# Nanobody swaps against the bacterial UPF0235 protein COZ71_02650

The starting design was a 124-residue nanobody (VHH) that sat against the bacterial UPF0235 protein COZ71_02650 through its CDR2 and CDR3 loops. All structures and outcomes here are computed predictions, untested at the bench.

Target sequence: MKTLYLNIKLQPSASKNEIVGQEGQFIRVRVQSPPVDGKANKALINLLAKELGVKKAQVSIISGQTSRMKRVQVQVEDGA

Starting design: EVQLVESGGGLVQPGGSLRLSCAASGFTSSIYTMGWFRQAPGQEREFVALIYSIIDYIDYSDSAKGRFTISRDNAKNTVYLQMNSLKPEDTGVYFCAASTRIRLGRRAGNLDYWGQGTQVTVSS

Predicted structure:
Amino acid sequence: MKTLYLNIKLQPSASKNEIVGQEGQFIRVRVQSPPVDGKANKALINLLAKELGVKKAQVSIISGQTSRMKRVQVQVEDGA
Amino acid sequence: EVQLVESGGGLVQPGGSLRLSCAASGFTSSIYTMGWFRQAPGQEREFVALIYSIIDYIDYSDSAKGRFTISRDNAKNTVYLQMNSLKPEDTGVYFCAASTRIRLGRRAGNLDYWGQGTQVTVSS
């Protein structure tokens, strides 16, 4: 089991869910969900899990829950 | 047209070193994953090393750890494999592989683009 840490710059209420690219130390991500009631955070977790090929349970926002700038933890199984 | 072109293979004695290079060209999207697989005659392609540039992560097979070093020059879209302390069991064709996605995993099926391969032979 390995742990990765990603620095995310999140844009909610976008036209589509996508990983845009790298901007400095941040990965820019857009999600369609609005930034209310944790919807944008949930969409971020879902998108990262899909793109990385891991389960949603392996992806956690560990800081920045109410900020566009988030730190995300990803648990990676050995041999994945 | 997308191309991955490997170089640096050859014949070396056990304990020797080789440095492989792979230049990528023709991509219209960012290349987020590059790395190396190898194949001995009659075997499946075997994971050697992958570098995931956007998430700043490098993954090595158990056989490569401590002997091989992967690196990437992003300006040149070129990936390198420095192979030290080579053994006869390292013999095979080394393939460069790449993807425009960040999908994690050591399986060959996770990589969308492949070079033609360069032969590495480790023999006395």

Residues are numbered sequentially along each chain, not by an antibody scheme. CDR2 lay on the target's strands, with I54 against target G21, Q22 and I27, I55 against target L6, and Y57 against target K2 and L4. In CDR3, I102 met target I19 and L52, and R103 rested on target G53. Binder L104 packed against target L52 and V76, sharing a backbone hydrogen bond with L52. Binder R106 touched target G79 and bonded to the backbone of target A80.

Each mutant was made from the template, meaning the best design so far, and compared with it.

## 1. I54Q and R106S

With I54Q in CDR2 and R106S in CDR3, predicted affinity was far lower. The mutant had no reliable pose, so its contacts were unknown. Glutamine may have suited the greasy side chain of target I27 less well than isoleucine, or serine may have lost arginine's packing on target G79.

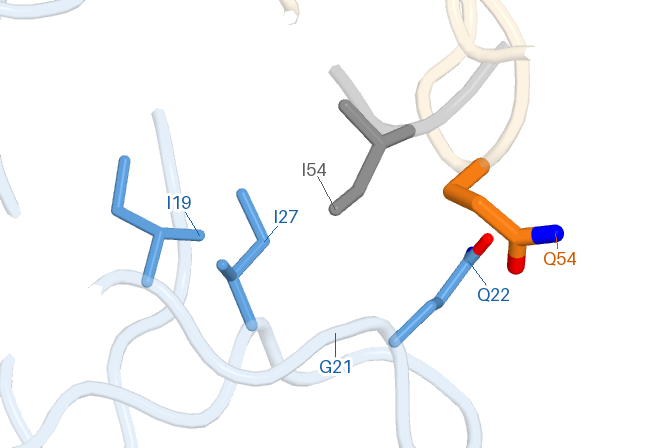
I54Q laid onto the template's pose, with the old side chain gray, the new one orange, and target I19, G21, Q22 and I27 blue. Here and below, any dashes link polar atoms that lie close in one sampled model; only those that persist from model to model count as bonds in the text.

## 2. Y57L, I102L and R103Y

Combining Y57L in CDR2 with I102L and R103Y in CDR3 sharply lowered predicted affinity. The swaps removed the aromatic ring lying on target K2 and L4, reshaped the side chain at target I19 and L52, and replaced the arginine beside target G53. No dependable pose emerged to show which mattered.

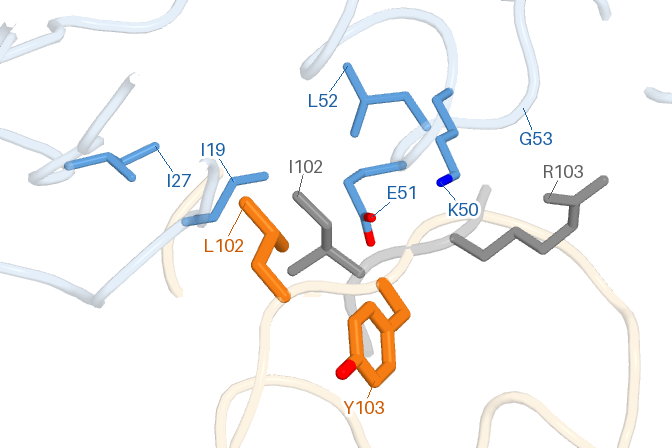
R103Y and I102L with target I19, I27 and K50 to G53.

## 3. Y32K and I54N

Y32K in CDR1 and I54N in CDR2 gave much lower predicted affinity, and the mutant could not be placed with confidence. Binder Y32 had only grazed target V20 and G21, whereas I54 had packed on the strands. That made the short, polar asparagine the likelier cause.

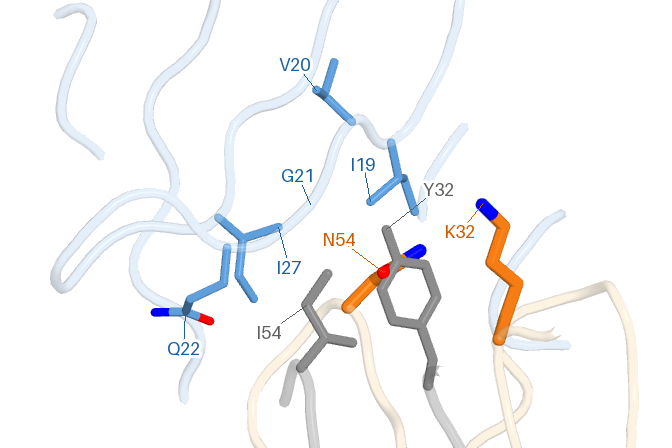
I54N and Y32K with target I19 to Q22 and I27.

## 4. Y32T and D59W

After Y32T in CDR1 and D59W in CDR2, predicted affinity fell steeply. Binder Y32 had been peripheral and D59 had lacked a steady partner, so the old contacts did not explain the loss. The new pose was too uncertain to interpret.

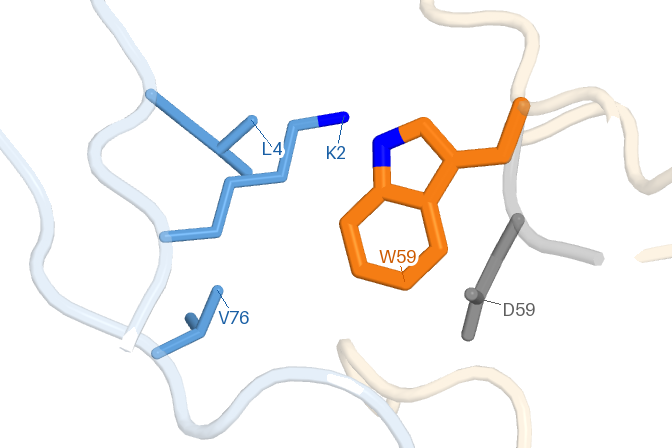
D59W with target K2, L4 and V76.

## 5. Y32M and D56G

Y32M in CDR1 and D56G in CDR2 raised predicted affinity, and this mutant became the template. M32 gave up tyrosine's light touch on the target, while G56 brushed target Q22 where aspartate had made no steady contact.

The neighbours rearranged: binder I54 left target I27 and gained I19 and V20, binder I55 moved from target L6 to I27, and binder Y57 lost its packing on target K2. Glycine's backbone freedom may have let CDR2 settle differently, though neither swap was tried alone.

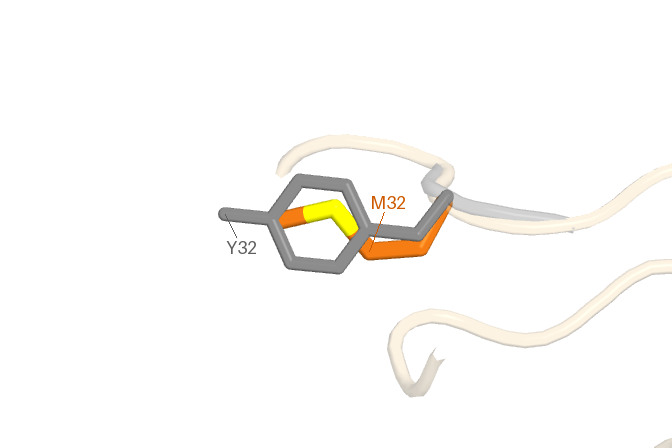
Y32M, with the old binder laid onto the new pose and no target residue near enough to draw.

## 6. L104F and R107F

The CDR3 swaps L104F and R107F left predicted affinity far below the template's. L104 had fitted against target L52 and V76, and R107 against target A80. Rigid rings may have been too bulky for those spots, but there was no trustworthy pose to check.

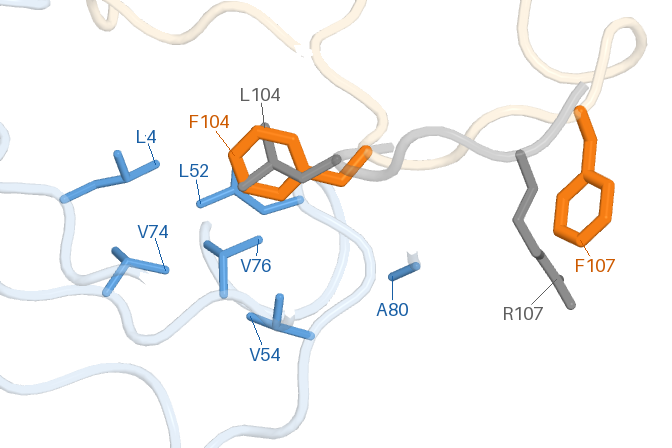
L104F and R107F with target L4, L52, V54, V76 and A80.

## 7. I54K and D112A

For I54K in CDR2 with D112A in CDR3, predicted affinity was higher, and both swaps were carried forward. I54 had packed on target I19, V20 and G21; K54 kept V20 and made a backbone hydrogen bond with target Q22. That bond did not use lysine's charge. Binder position 112 had no steady contact before or after, and I102 lost its packing on target E51. The new bond may have helped, as may an indirect effect of removing the aspartate.

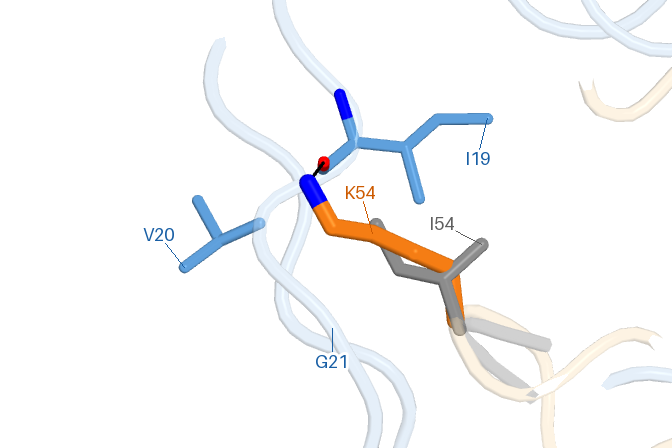
I54K with target I19, V20 and G21.

## 8. K54L and S99G

Pairing K54L in CDR2 with S99G in CDR3 lowered predicted affinity. L54 packed on target G21, Q22 and I27 but lacked lysine's backbone bond. Although binder Y57 regained packing on target K2, the template's hydrogen bonds from G56 to target Q22 and from R103 to target E51 disappeared, as did D59's salt bridge to target K2. Position 99 made no steady contact, but glycine there may have loosened CDR3.

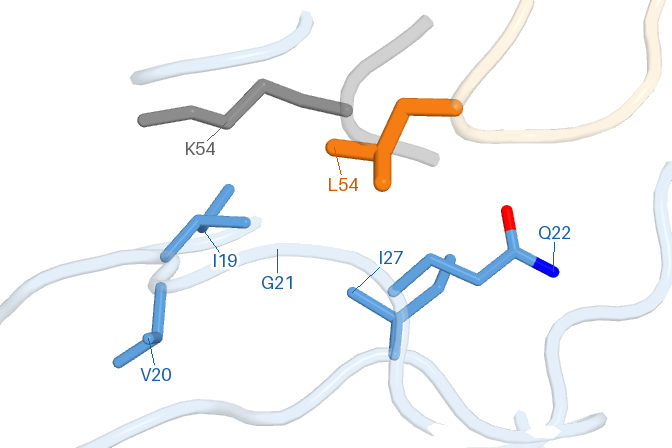
K54L with target I19 to Q22 and I27.

## 9. Y52R and G56N

The CDR2 mutant carrying Y52R and G56N had lower predicted affinity. Binder position 52 engaged nothing steadily in either form, while N56 only skimmed target Q22, to which glycine's backbone had bonded. New contacts, including a salt bridge from binder R101 to target E51 and a hydrogen bond from R103 to the backbone of target K50, apparently did not compensate.

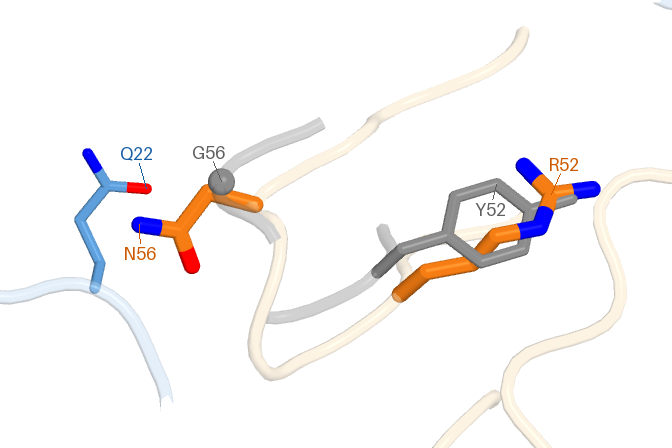
G56N and Y52R with target Q22.

## 10. L104F and G105A

L104F and G105A, both in CDR3, caused a large drop in predicted affinity. F104 kept leucine's contacts and also reached target L4 and V54. A105, like glycine, hardly met target A80, and binder R107 lost its packing there. Wider contact did not mean a better fit: the ring or alanine's added methyl may have strained the loop.

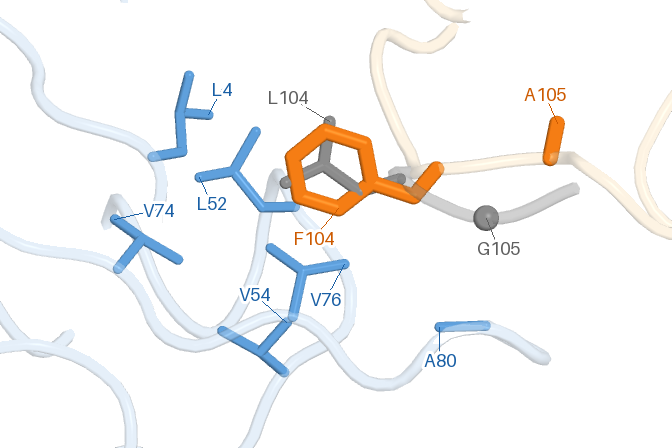
L104F and G105A with target L4, L52, V54, V76 and A80.

## 11. M32K, K54L and R101T

One swap in each CDR, M32K, K54L and R101T, gave higher predicted affinity and a new template. L54 packed on target I19 instead of V20 and, unlike in mutant 8, kept the backbone bond to target Q22. Binder I102 regained target E51, while positions 32 and 101 had no steady contacts before or after. Hydrophobic packing with the bond intact was a plausible advantage, but leucine's share could not be isolated.

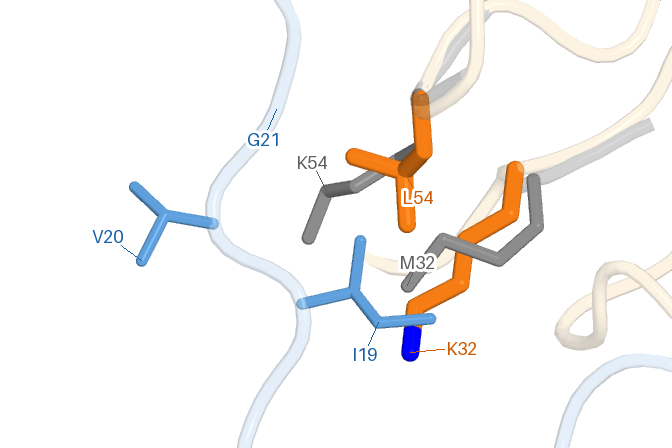
K54L and M32K with target I19, V20 and G21.

## 12. R103K and R106Q

R103K and R106Q in CDR3 left predicted affinity about the same, so the template stayed. K103 preserved the backbone bond to target E51 and added packing on target L52. Q106 removed a positive charge near target K2 but lost the backbone bond to target A80. These gains and losses may have cancelled.

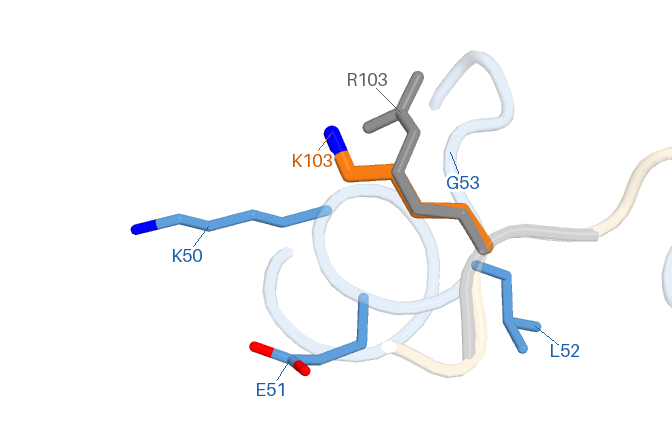
R103K with target K50 to G53.

## 13. L54K, R103N and G105W

With L54K in CDR2 plus R103N and G105W in CDR3, predicted affinity was much lower. The pose shifted: N103 bonded to target E77 instead of E51, W105 bonded to target D78, and K54 bonded to target I19 instead of Q22. Binder L104 lost its backbone bond to target L52, and Y57 its hydrogen bond to target K2. Accommodating tryptophan in glycine's place may have displaced CDR3.

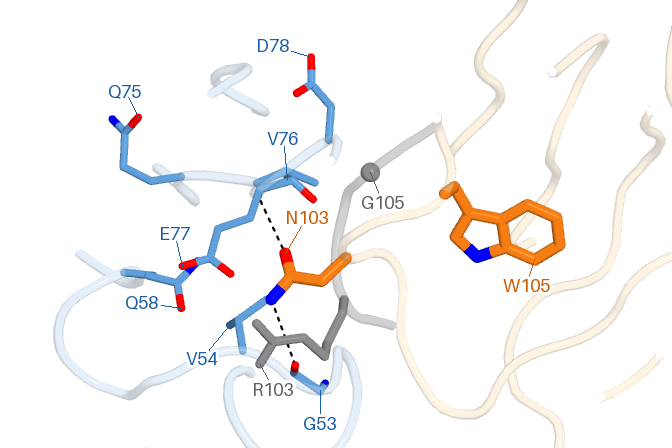
R103N and G105W, with the old binder laid onto the new pose, near target G53, V54 and Q75 to D78.

## 14. I55W and G56L

The CDR2 swaps I55W and G56L greatly reduced predicted affinity. In this template, I55 packed on target L6 and I27; tryptophan kept both and extended to target L52. L56 lost glycine's faint contact with target Q22, and binder R103 lost its backbone bond to target E51. The large ring may have crowded the patch that CDR3 used.

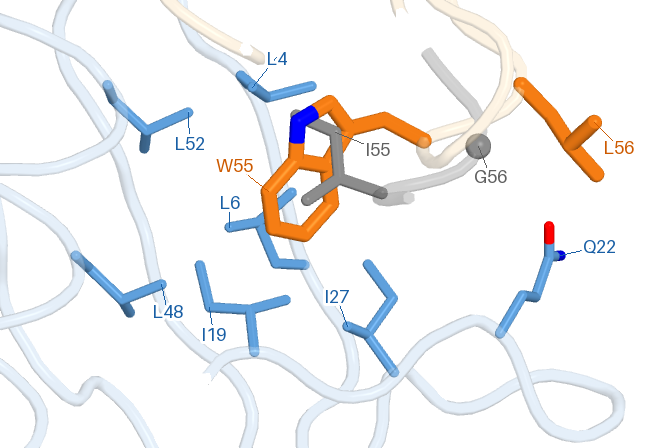
I55W and G56L with target L6, Q22, I27 and L52.

## 15. T28D, R107G and G109R

After T28D in CDR1 with R107G and G109R in CDR3, predicted affinity was essentially unchanged, and none was kept. Binder positions 28 and 109 had no steady partners either way. G107 traded arginine's packing on target A80 for a backbone bond, and Y57 gained packing on target K2. The side chain at 107 therefore seemed dispensable here.

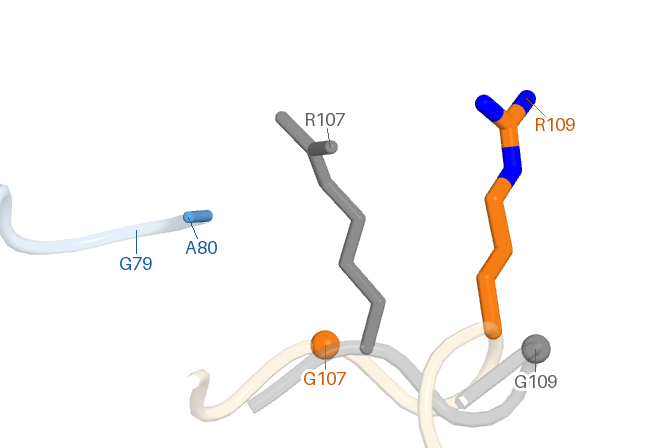
R107G and G109R with target G79 and A80.

## 16. I55V and D59G

I55V with D59G, both in CDR2, brought predicted affinity far down. Valine, one carbon smaller, kept target L6 but lost I27, which binder L54 picked up. G59 gave up the salt bridge to target K2, and Y57's hydrogen bond to that lysine also vanished. Either the thinner packing or the lost polar contacts could have been responsible.

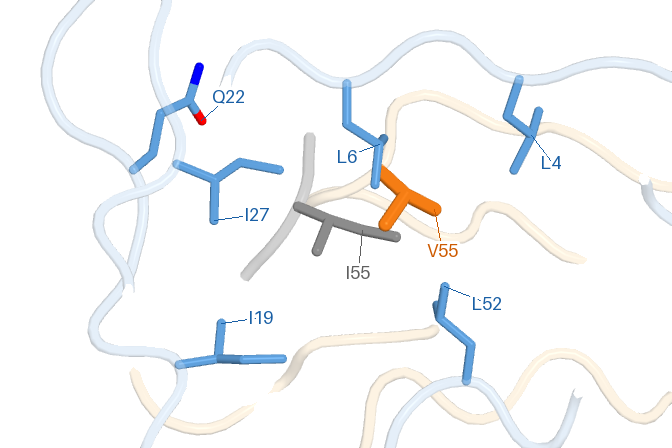
I55V with target L4, L6, I19 and I27.

## 17. G56S and D59L

When CDR2 carried G56S and D59L, predicted affinity was lower. S56 turned a faint contact with target Q22 into a hydrogen bond. Uncharged L59, however, could not form aspartate's salt bridge with target K2, and binder Y57 again lost its bond there. The losses at this lysine probably outweighed the gain.

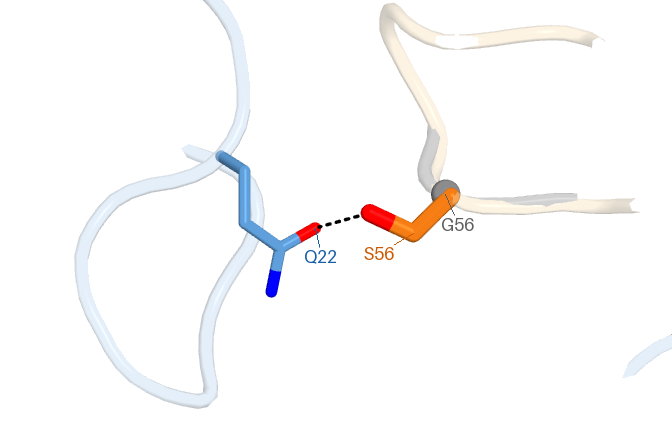
G56S with target Q22.

## 18. I55Q and L104Q

I55Q in CDR2 and L104Q in CDR3 resulted in far lower predicted affinity, with no credible pose. I55 had covered target L6 and I27, and L104 had covered target L52 and V76. These hydrocarbon side chains offer an amide no hydrogen-bond partners, so burying glutamine was probably costly.

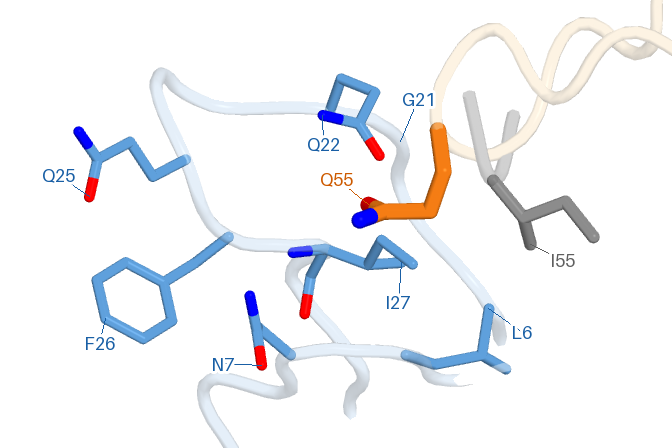
I55Q laid onto the template's pose, with target L6, G21, Q22 and I27.

## 19. L54F, G56P and R107L

L54F and G56P in CDR2, together with R107L in CDR3, lowered predicted affinity. F54 lay on target V20 and G21, without leucine's packing on target I19 or its backbone bond to Q22. P56 packed on target Q22 and I27, but Y57 lost its bond to target K2, and L107 scarcely reached target A80. The ring or proline's rigidity may have pulled CDR2 out of alignment.

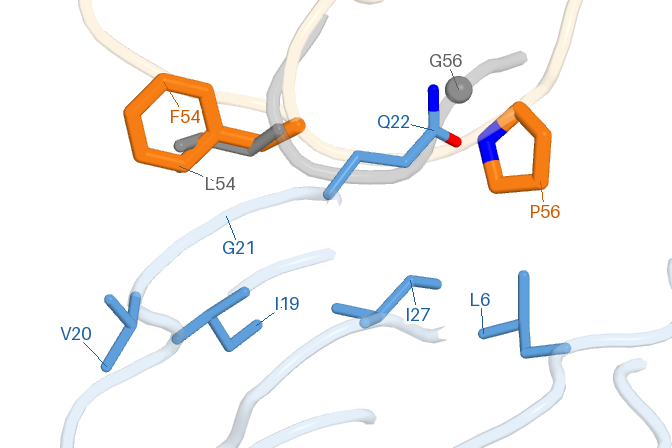
L54F and G56P with target L6, I19 to Q22 and I27.

## The final design

Mutant 11 was the best overall, with a confidently modelled interface and far higher predicted affinity than the starting design. Its net swaps were Y32K, I54L, D56G, R101T and D112A.

Final sequence: EVQLVESGGGLVQPGGSLRLSCAASGFTSSIKTMGWFRQAPGQEREFVALIYSLIGYIDYSDSAKGRFTISRDNAKNTVYLQMNSLKPEDTGVYFCAASTTIRLGRRAGNLAYWGQGTQVTVSS

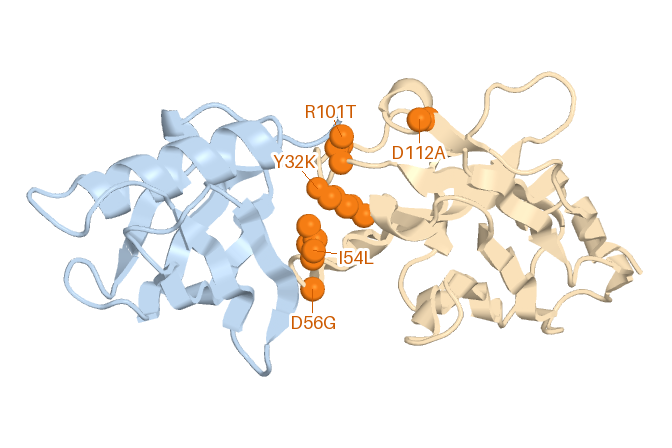
The final complex, with the target pale blue, the binder pale orange and side chains that differ from the start as orange spheres.

## What this target wants from a binder

The predictions favored medium-sized aliphatic side chains at the core: binder I55 on target L6 and I27, I102 on target E51 and L52, and L104 on target L52 and V76. Backbone hydrogen bonds framed this patch, joining binder 54 to target Q22 and binder 103 and 104 to target E51 and L52. Leucine or lysine served at 54 when its bond survived. Glycine was preferred at binder 56, and Y57 and an acidic D59 complemented target K2. Binder 106 and 107 appeared more tolerant.

The predictions disfavored mutants with amides at binder 54, 55 or 104, aromatic rings at 54, 55, 104 or 105, a shortened side chain at 55, or no acid at 59. Because every mutant combined swaps, these preferences for single positions remained inferences.